# A nanobody against the UPF0235 protein YM304_42320

The surface that the starting nanobody covered on YM304_42320, a UPF0235 protein from Ilumatobacter, consisted mainly of a proline-rich stretch at the C-terminal end of the sequence and the edge of a nearby loop. It offered exposed backbone, small nonpolar side chains and an aspartate. Every structure and binding outcome described here came from computation, with no experimental measurement behind it.

Target sequence: MAASDWWSATETGITMSIRATPGAKQSAVMEVGPDHVRIRLAARAVEGQANAALVAFVAKLCGVRKSAVTIRRGETSRIKLVAVDGIDAPPPTLT

Starting nanobody: QVQLQESGGGLVQAGGSLRLSCAASGTTVSTSQSGWYRQAPGKEREFVATITRRGRTNYADSVKGRFTISRDNAKNTVYLQMNSLKPEDTAVYYCAVNDLGRSRKAYWGQGTQVTVSS

Co-folded model of the target and the binder:
Amino acid sequence: MAASDWWSATETGITMSIRATPGAKQSAVMEVGPDHVRIRLAARAVEGQANAALVAFVAKLCGVRKSAVTIRRGETSRIKLVAVDGIDAPPPTLT
Amino acid sequence: QVQLQESGGGLVQAGGSLRLSCAASGTTVSTSQSGWYRQAPGKEREFVATITRRGRTNYADSVKGRFTISRDNAKNTVYLQMNSLKPEDTAVYYCAVNDLGRSRKAYWGQGTQVTVSS
Repeated sequence: MAASDWWSATETGITMSIRATPGAKQSAVMEVGPDHVRIRLAARAVEGQANAALVAFVAKLCGVRKSAVTIRRGETSRIKLVAVDGIDAPPPTLT
Repeated sequence: QVQLQESGGGLVQAGGSLRLSCAASGTTVSTSQSGWYRQAPGKEREFVATITRRGRTNYADSVKGRFTISRDNAKNTVYLQMNSLKPEDTAVYYCAVNDLGRSRKAYWGQGTQVTVSS
């Protein structure tokens, strides 16, 4: 039994479960785990700054505009449910 | 056995055009998300363009207005039309296909070299 638990299709795109860690020198994907993708962010651990950096990084990673990326759940938690509209699947570099 | 075979690369002068093809077998492009990625020497592989199952396209900012991704479902082939080429477009171009019902991982082609001279 092998299934991806970290992303799902939606009517308009996908959602991804992301664990985001601020305070890095450069934003990067650290690990693709079974339950979430771990991303470090070049942003301070200040409310709003980390979320904005995550949106920008995910938009670039997926090739979409920032407006297509929304944090749906977990804006104040370590594991966030991030929606990306306009794609069917995550970037192939994560799969 | 999924196979993706890229073709259409080559040497072209700046301002010129090339059309890349990605012929797929063992997977169906009309029900997959397909895309083009590129890698210049010493750099990370970067996103160029995608086309979704329903035909929605997305482009990297650096290629918008110059490149067009498309597909021919009858030929099971994905294309990248590249116009107004610049030396900065020089890279190995890779096709990737995500067969959403078959595998968690995308399938990759072996790449085709595009070289743009000034």

Nanobody residues are numbered sequentially, without an antibody numbering scheme.

In the starting model, the binder's Gln33 in CDR1 hydrogen-bonded to the backbone of target Asp88 and Ala89. In CDR2, Arg53 formed a salt bridge with Asp88, and Asn58 hydrogen-bonded to the backbone of target Gly86. The binder's Tyr37, Ala96, Ala106 and Trp108 gathered around target Pro92. Each variant was built on the best design so far and compared with it.

## 1. Arg104Leu

Arg104Leu, in CDR3, was expected to reduce affinity. The arginine had only grazed target Ser4 and Thr95, whereas the leucine packed against Ala2, Ala3, Ser4 and Trp7 near the target's N-terminus. The added contact brought no benefit, perhaps because this small-residue, partly polar patch gave leucine little real burial.

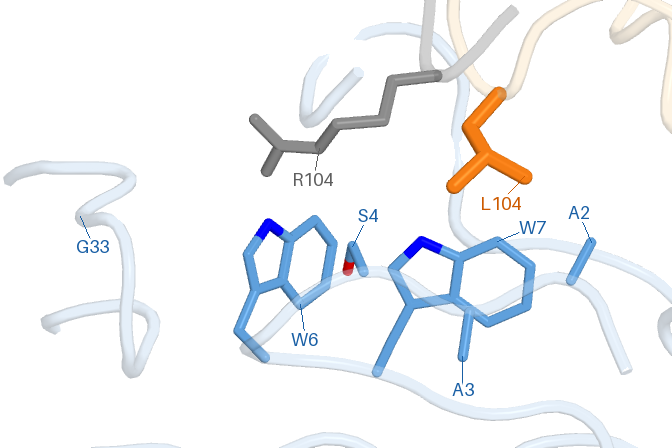
Arg104Leu near target Ala2, Ala3, Ser4 and Trp7, with the old side chain in gray, the new one in orange and target residues in blue. These views use one predicted model apiece and draw its polar contacts as dashes; the description keeps to bonds found in a majority of the models.

## 2. Lys105Asn

With Lys105Asn in CDR3, predicted binding was essentially unchanged. The asparagine rested against target Thr95, which the lysine had merely brushed, and the binder's Leu100 traded target Asp88 for Trp7. The lysine's charge appeared dispensable, but the substitution was not kept.

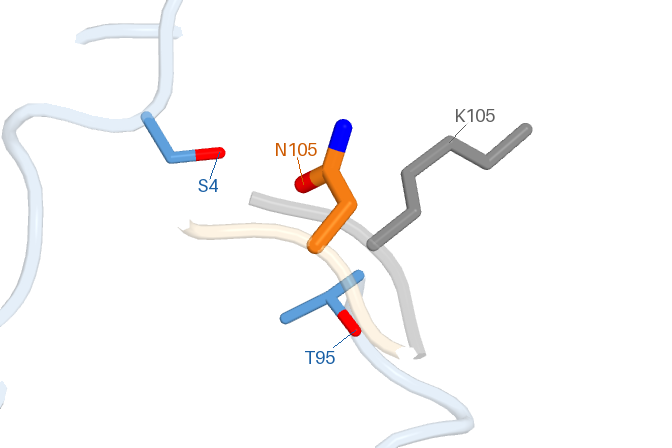
Lys105Asn beside target Ser4 and Thr95.

## 3. Thr52Asp, Arg53Asp, Asn58Ser and Arg104Lys

The variant combining Thr52Asp, Arg53Asp and Asn58Ser in CDR2 with Arg104Lys in CDR3 was expected to be a much weaker binder. It could not be placed reliably on the target. Thr52 and Arg53 had both lain against target Asp88, so two aspartates there would remove a salt bridge and invite repulsion. Serine might also fall short of the Gly86 backbone that Asn58 had reached. The four effects could not be separated.

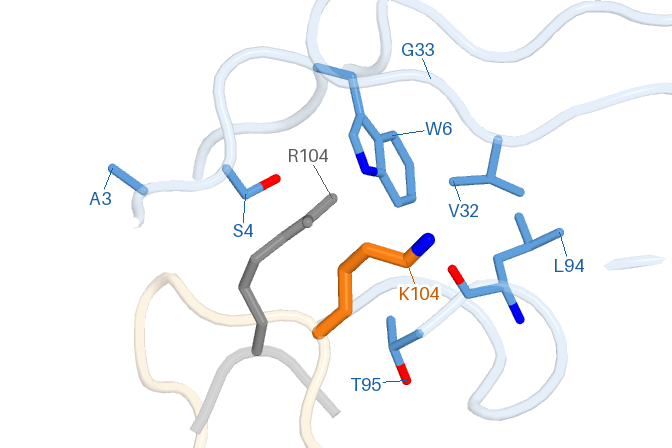
Arg104Lys near target Ala3, Ser4, Trp6 and Thr95, with the variant overlaid on the earlier design's pose.

## 4. Ala96Val

Ala96Val, at the base of CDR3, left expected affinity about the same. Alanine and valine both packed on target Pro92, suggesting room for a branched side chain but no reward for it. Ala96 stayed.

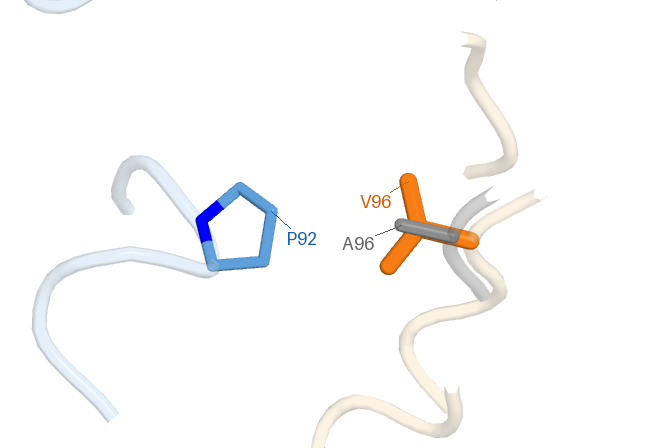
Ala96Val next to target Pro92.

## 5. Gln33Val, Arg54Tyr, Asn58His and Lys105Arg

Together, Gln33Val, Arg54Tyr, Asn58His and Lys105Arg were predicted to destabilize the complex severely. No dependable binding geometry emerged. Arg54 and Lys105 had been peripheral, just reaching target Glu11 and Thr95, while Gln33 and Asn58 had both bonded to target backbone. Valine's side chain cannot make such bonds, which made position 33 a plausible but unproven culprit.

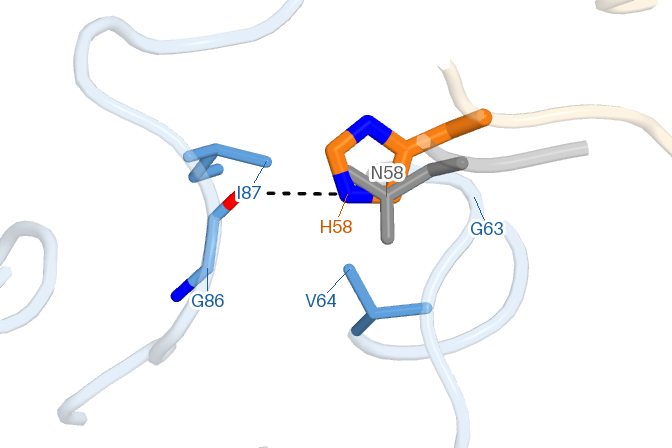
Asn58His among target Gly63, Val64, Gly86 and Ile87.

## 6. Asn58Asp

Predicted binding was weaker with Asn58Asp. The CDR2 hydrogen bond to the backbone of target Gly86 disappeared, and the aspartate lay against Gly63 instead. Asparagine can donate a hydrogen bond to a carbonyl, while charged aspartate cannot, which probably mattered here. The binder's Thr52 and Leu100 also came away from target Asp88, although Tyr37 picked up target Thr93 and Leu100 picked up Trp7.

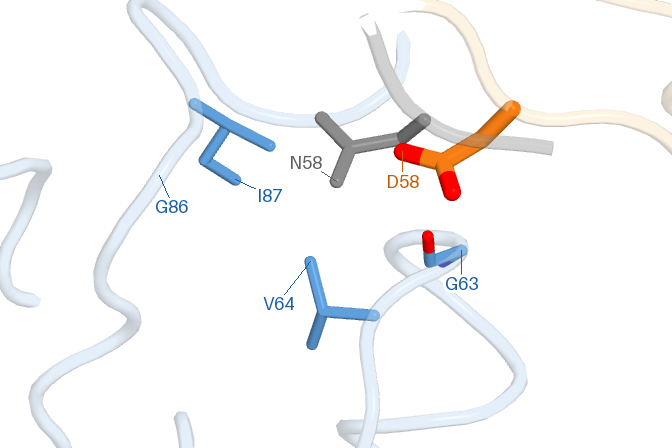
Asn58Asp with target Gly63, Val64, Gly86 and Ile87.

## 7. Asn98Gln

Asn98Gln, in CDR3, was expected to enhance affinity. The asparagine had simply packed on target Ala89. Glutamine, one methylene longer, hydrogen-bonded to the backbone of Pro90 and packed on Pro92, while the binder's Leu100 gained contact with target Trp7 and Ala89. Prolines lack a backbone NH but still offer carbonyls, and the extra reach probably let the amide use one. This variant became the best design so far.

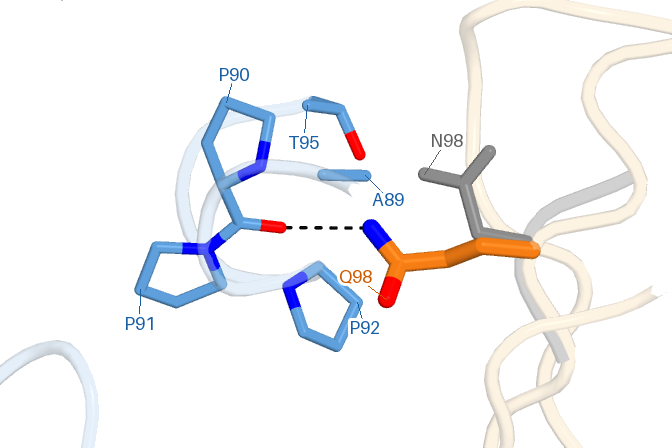
Asn98Gln alongside target Ala89, Pro90, Pro91, Pro92 and Thr95.

## 8. Thr52Ile, Asn58His, Tyr59Val and Lys105Arg

Thr52Ile, Asn58His and Tyr59Val in CDR2, joined by Lys105Arg in CDR3, gave a variant expected to be a stronger binder. His58 preserved the hydrogen bond to target Gly86 and also packed against Val64 and Gly86, as suits a flat ring bearing a donor.

The other positions made little contact. Ile52 only skimmed target Gly86, Ile87 and Asp88, where threonine had packed on Asp88. Val59 lost the tyrosine's faint contact with Gly63, and Arg105 sat more loosely against Thr95 than lysine had. The binder's Leu100 left target Trp7, and Ala106 lost its backbone hydrogen bond to Thr95.

His58 was the likeliest contributor, though it was not isolated here. Its presence with Arg105 in variant 5 as well showed how much the surrounding sequence mattered. All four substitutions were carried forward.

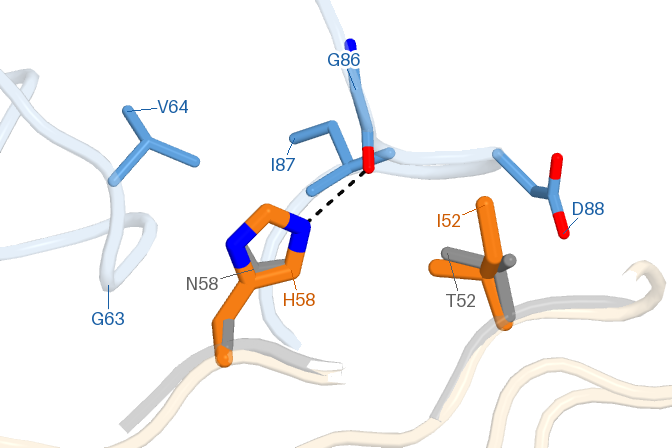
Asn58His and Thr52Ile facing target Gly63, Val64, Gly86, Ile87 and Asp88.

## 9. Ser103Leu

Ser103Leu made no appreciable difference to predicted binding. Neither residue at this CDR3 position touched the target consistently. The neighboring Arg104, which by then hydrogen-bonded to the backbone of target Trp7, lost that bond without evident cost. Ser103 was retained.

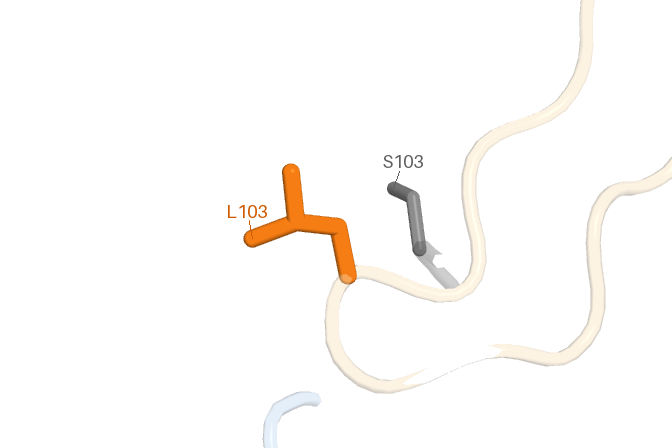
Ser103Leu, with no target residue near enough to be drawn.

## 10. His58Val

His58Val was expected to reduce affinity sharply. Valine touched only target Gly63, giving up both the hydrogen bond to Gly86 and the packing on Val64 and Gly86. Like aspartate in variant 6, it had no side-chain donor, which strengthened the inference that position 58 needed one.

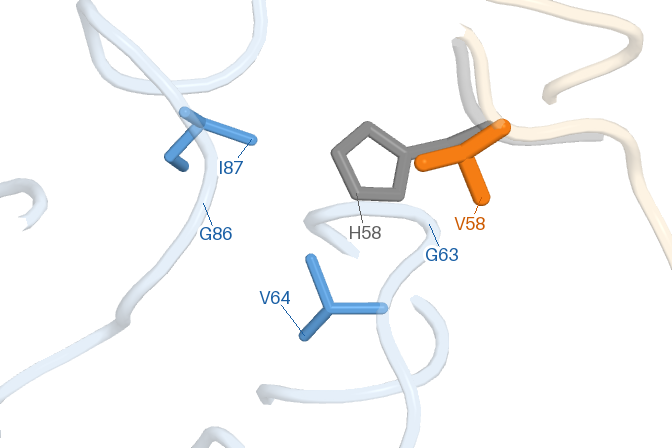
His58Val near target Gly63, Val64, Gly86 and Ile87.

## 11. Leu100Asp

Placing Leu100Asp in CDR3 was predicted to destabilize the complex. Leucine had covered target Asp88 and Ala89, but aspartate made no lasting contact, and the binder's Arg104 lost its bond to target Trp7. A short, negative side chain probably suffered both from lost packing and from repulsion by Asp88.

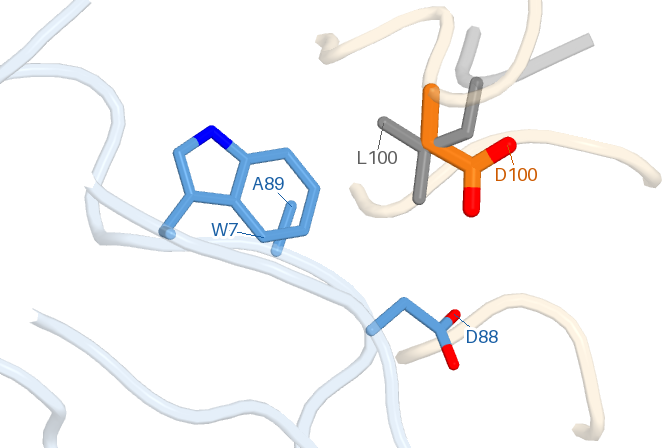
Leu100Asp with target Trp7, Asp88 and Ala89.

## 12. Gln33Glu, Arg104Ser, Arg105Ile and Ala106Asn

For Gln33Glu, Arg104Ser, Arg105Ile and Ala106Asn combined, predicted binding was far weaker. The modelled complex was too uncertain to read contacts from. Glutamate would replace the donor of Gln33 with a negative charge beside target Asp88, and Asn106 would put a polar group where alanine had met Pro92. Arg104's contacts with Trp7 and Arg105's marginal one with Thr95 were also at stake, so no single cause could be assigned.

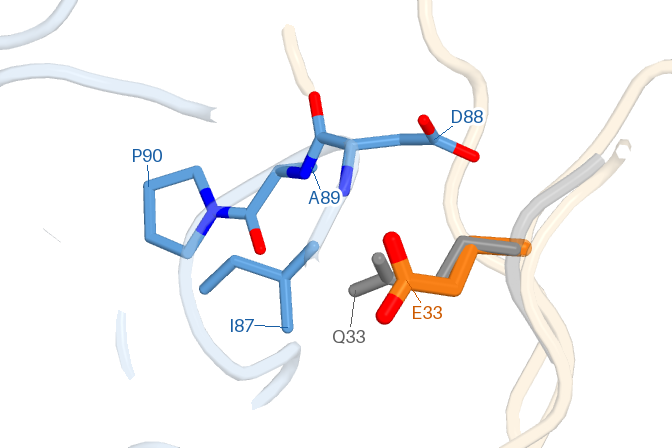
Gln33Glu near target Ile87, Asp88, Ala89 and Pro90, with the variant superimposed on the earlier design's pose.

## 13. Arg105Trp

The Arg105Trp variant was expected to be a much weaker binder. Tryptophan packed on target Thr95, which arginine had hardly reached, and the contacts did not explain the drop. Since asparagine had been tolerated here earlier, the ring's bulk was a likelier problem than the loss of charge.

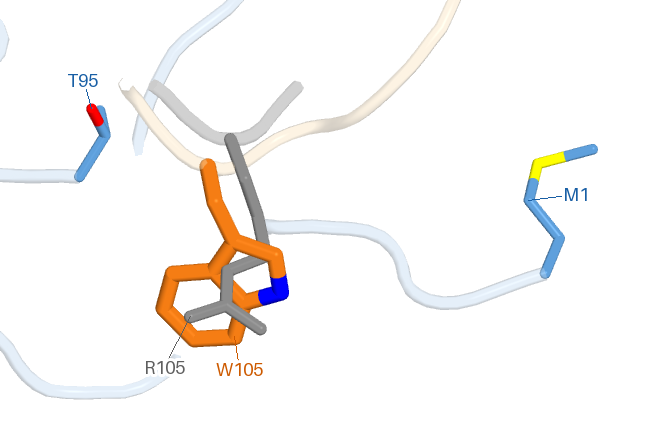
Arg105Trp close to target Met1 and Thr95.

## 14. Ala96Thr

Ala96Thr was predicted neither to stabilize nor to destabilize the complex noticeably. Threonine packed on target Pro92 as alanine and valine had, so the site seemed to accept several small side chains. The bond from binder Arg104 to target Trp7 again vanished without apparent penalty. Alanine was kept.

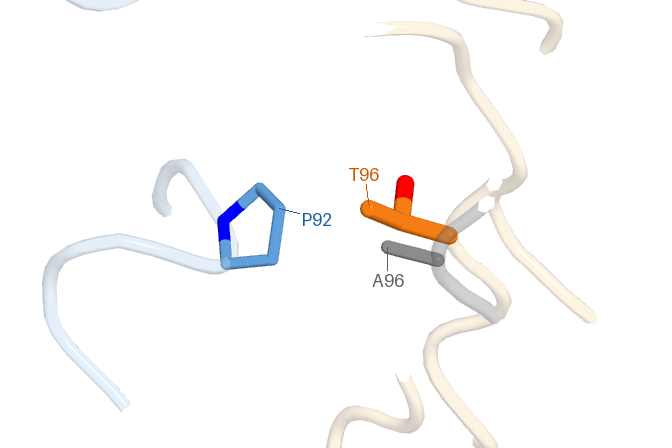
Ala96Thr against target Pro92.

## 15. His58Tyr, Leu100Met, Arg104Ile and Arg105Ser

The combination of His58Tyr, Leu100Met, Arg104Ile and Arg105Ser was expected to reduce affinity. Tyr58 reproduced histidine's contacts with target Val64 and Gly86, including the hydrogen bond, and Met100 reproduced leucine's with Asp88 and Ala89. Ile104 still packed on Trp7 but could not bond to its backbone, and Ser105 lost touch with Thr95. The result echoed leucine at position 104 in variant 1, although any of the four substitutions could have contributed.

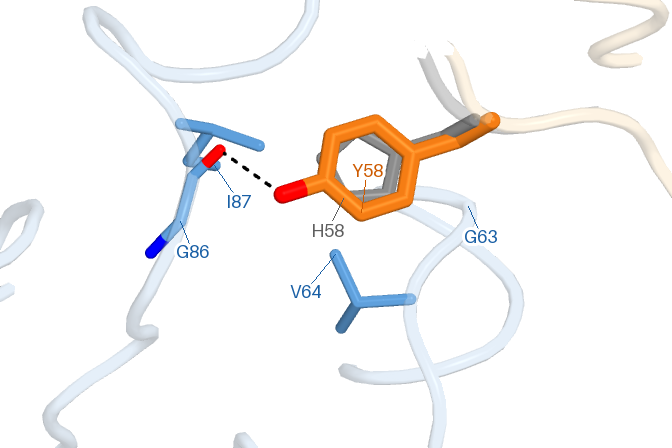
His58Tyr among target Gly63, Val64, Gly86 and Ile87.

## 16. Arg104Gly

Predicted binding was stronger with Arg104Gly. The arginine's packing and hydrogen bond at target Trp7 gave way to a bond from the glycine backbone to Thr95, and the binder's Gln98 gained a hydrogen bond to Thr95 too. Glycine's small size and backbone freedom may have let CDR3 settle against the target's C-terminal end. The gain came even though the binder's Arg53 lost its packing and salt bridge with target Asp88. This variant became the best design so far.

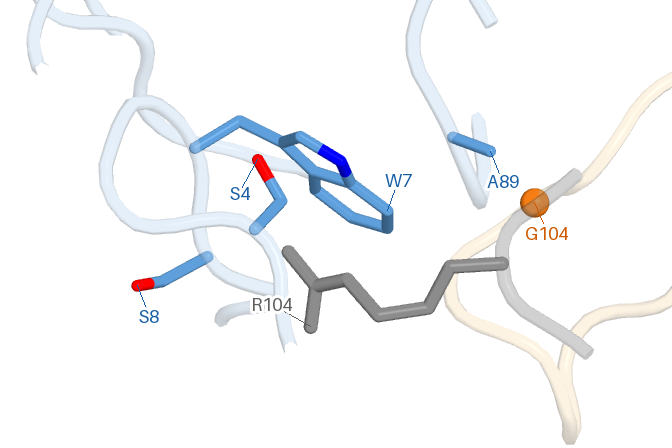
Arg104Gly near target Ser4, Trp7, Ser8 and Ala89.

## 17. Gln33Leu, Ile52Leu, Gly104Ser and Ala106Asn

Gln33Leu, Ile52Leu, Gly104Ser and Ala106Asn together were predicted to destabilize the complex greatly. The variant had no trustworthy placement on the target. Leucine could not replace Gln33's hydrogen bonds to target Asp88 and Ala89, serine may have restricted the backbone that had reached Thr95, and asparagine again replaced the alanine facing Pro92. Ile52 had made only glancing contacts. The individual effects remained unresolved.

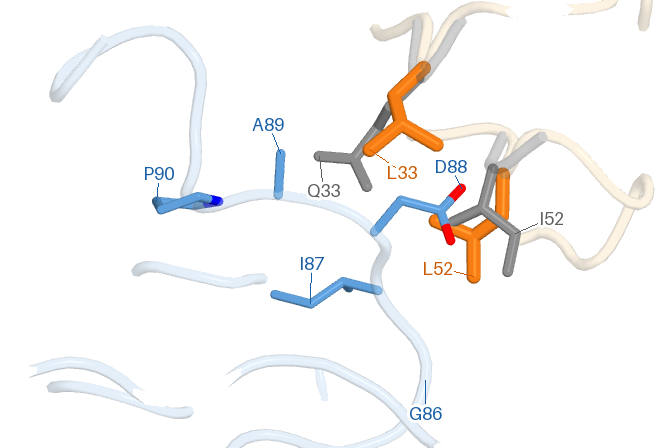
Gln33Leu and Ile52Leu along target Gly86 to Pro90, with the variant overlaid on the earlier design's pose.

## The resulting design

Variant 16 was the best overall, carrying Thr52Ile, Asn58His, Tyr59Val, Asn98Gln, Arg104Gly and Lys105Arg. It was expected to be a far stronger binder than the starting nanobody, and its interface was modelled with confidence.

Final nanobody: QVQLQESGGGLVQAGGSLRLSCAASGTTVSTSQSGWYRQAPGKEREFVATIIRRGRTHVADSVKGRFTISRDNAKNTVYLQMNSLKPEDTAVYYCAVQDLGRSGRAYWGQGTQVTVSS

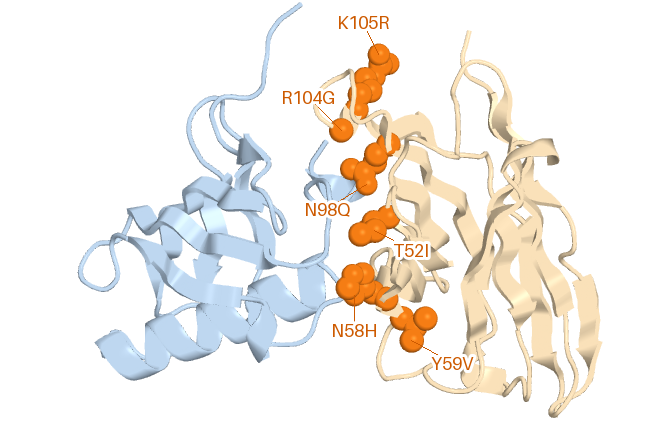
The final complex, with the target in pale blue, the binder in pale orange and side chains that differ from the start as orange spheres.

## What this target wants from a binder

The predictions favored hydrogen bonds to the target's exposed backbone from Gly86 to Pro90. Binder position 58 did best with a donor that could reach Gly86, with histidine also packing on Val64, and position 98 preferred glutamine, which reached Pro90. Gln33 bonded to Asp88 and Ala89, and every variant replacing it fared far worse, though it was never changed alone. Arg53 kept a backbone bond to Asp88, but its salt bridge was absent from the best design.

Packing centered on target Pro92, surrounded by the binder's Tyr37, Ala96, Gln98, Ala106 and Trp108, with Phe47 on target Gly63 and Leu100 on Asp88. The predictions favored a nonpolar side chain over aspartate at position 100, and glycine at 104, where the backbone could bond to target Thr95. Enlarging positions 96 or 103 brought nothing.

The predictions argued against acidic residues near target Asp88, residues without a side-chain donor at 58, large aliphatic side chains at 104 and tryptophan at 105. The binder's Lys64 remained close to the like charge of target Arg65, a possible liability that no variant tested.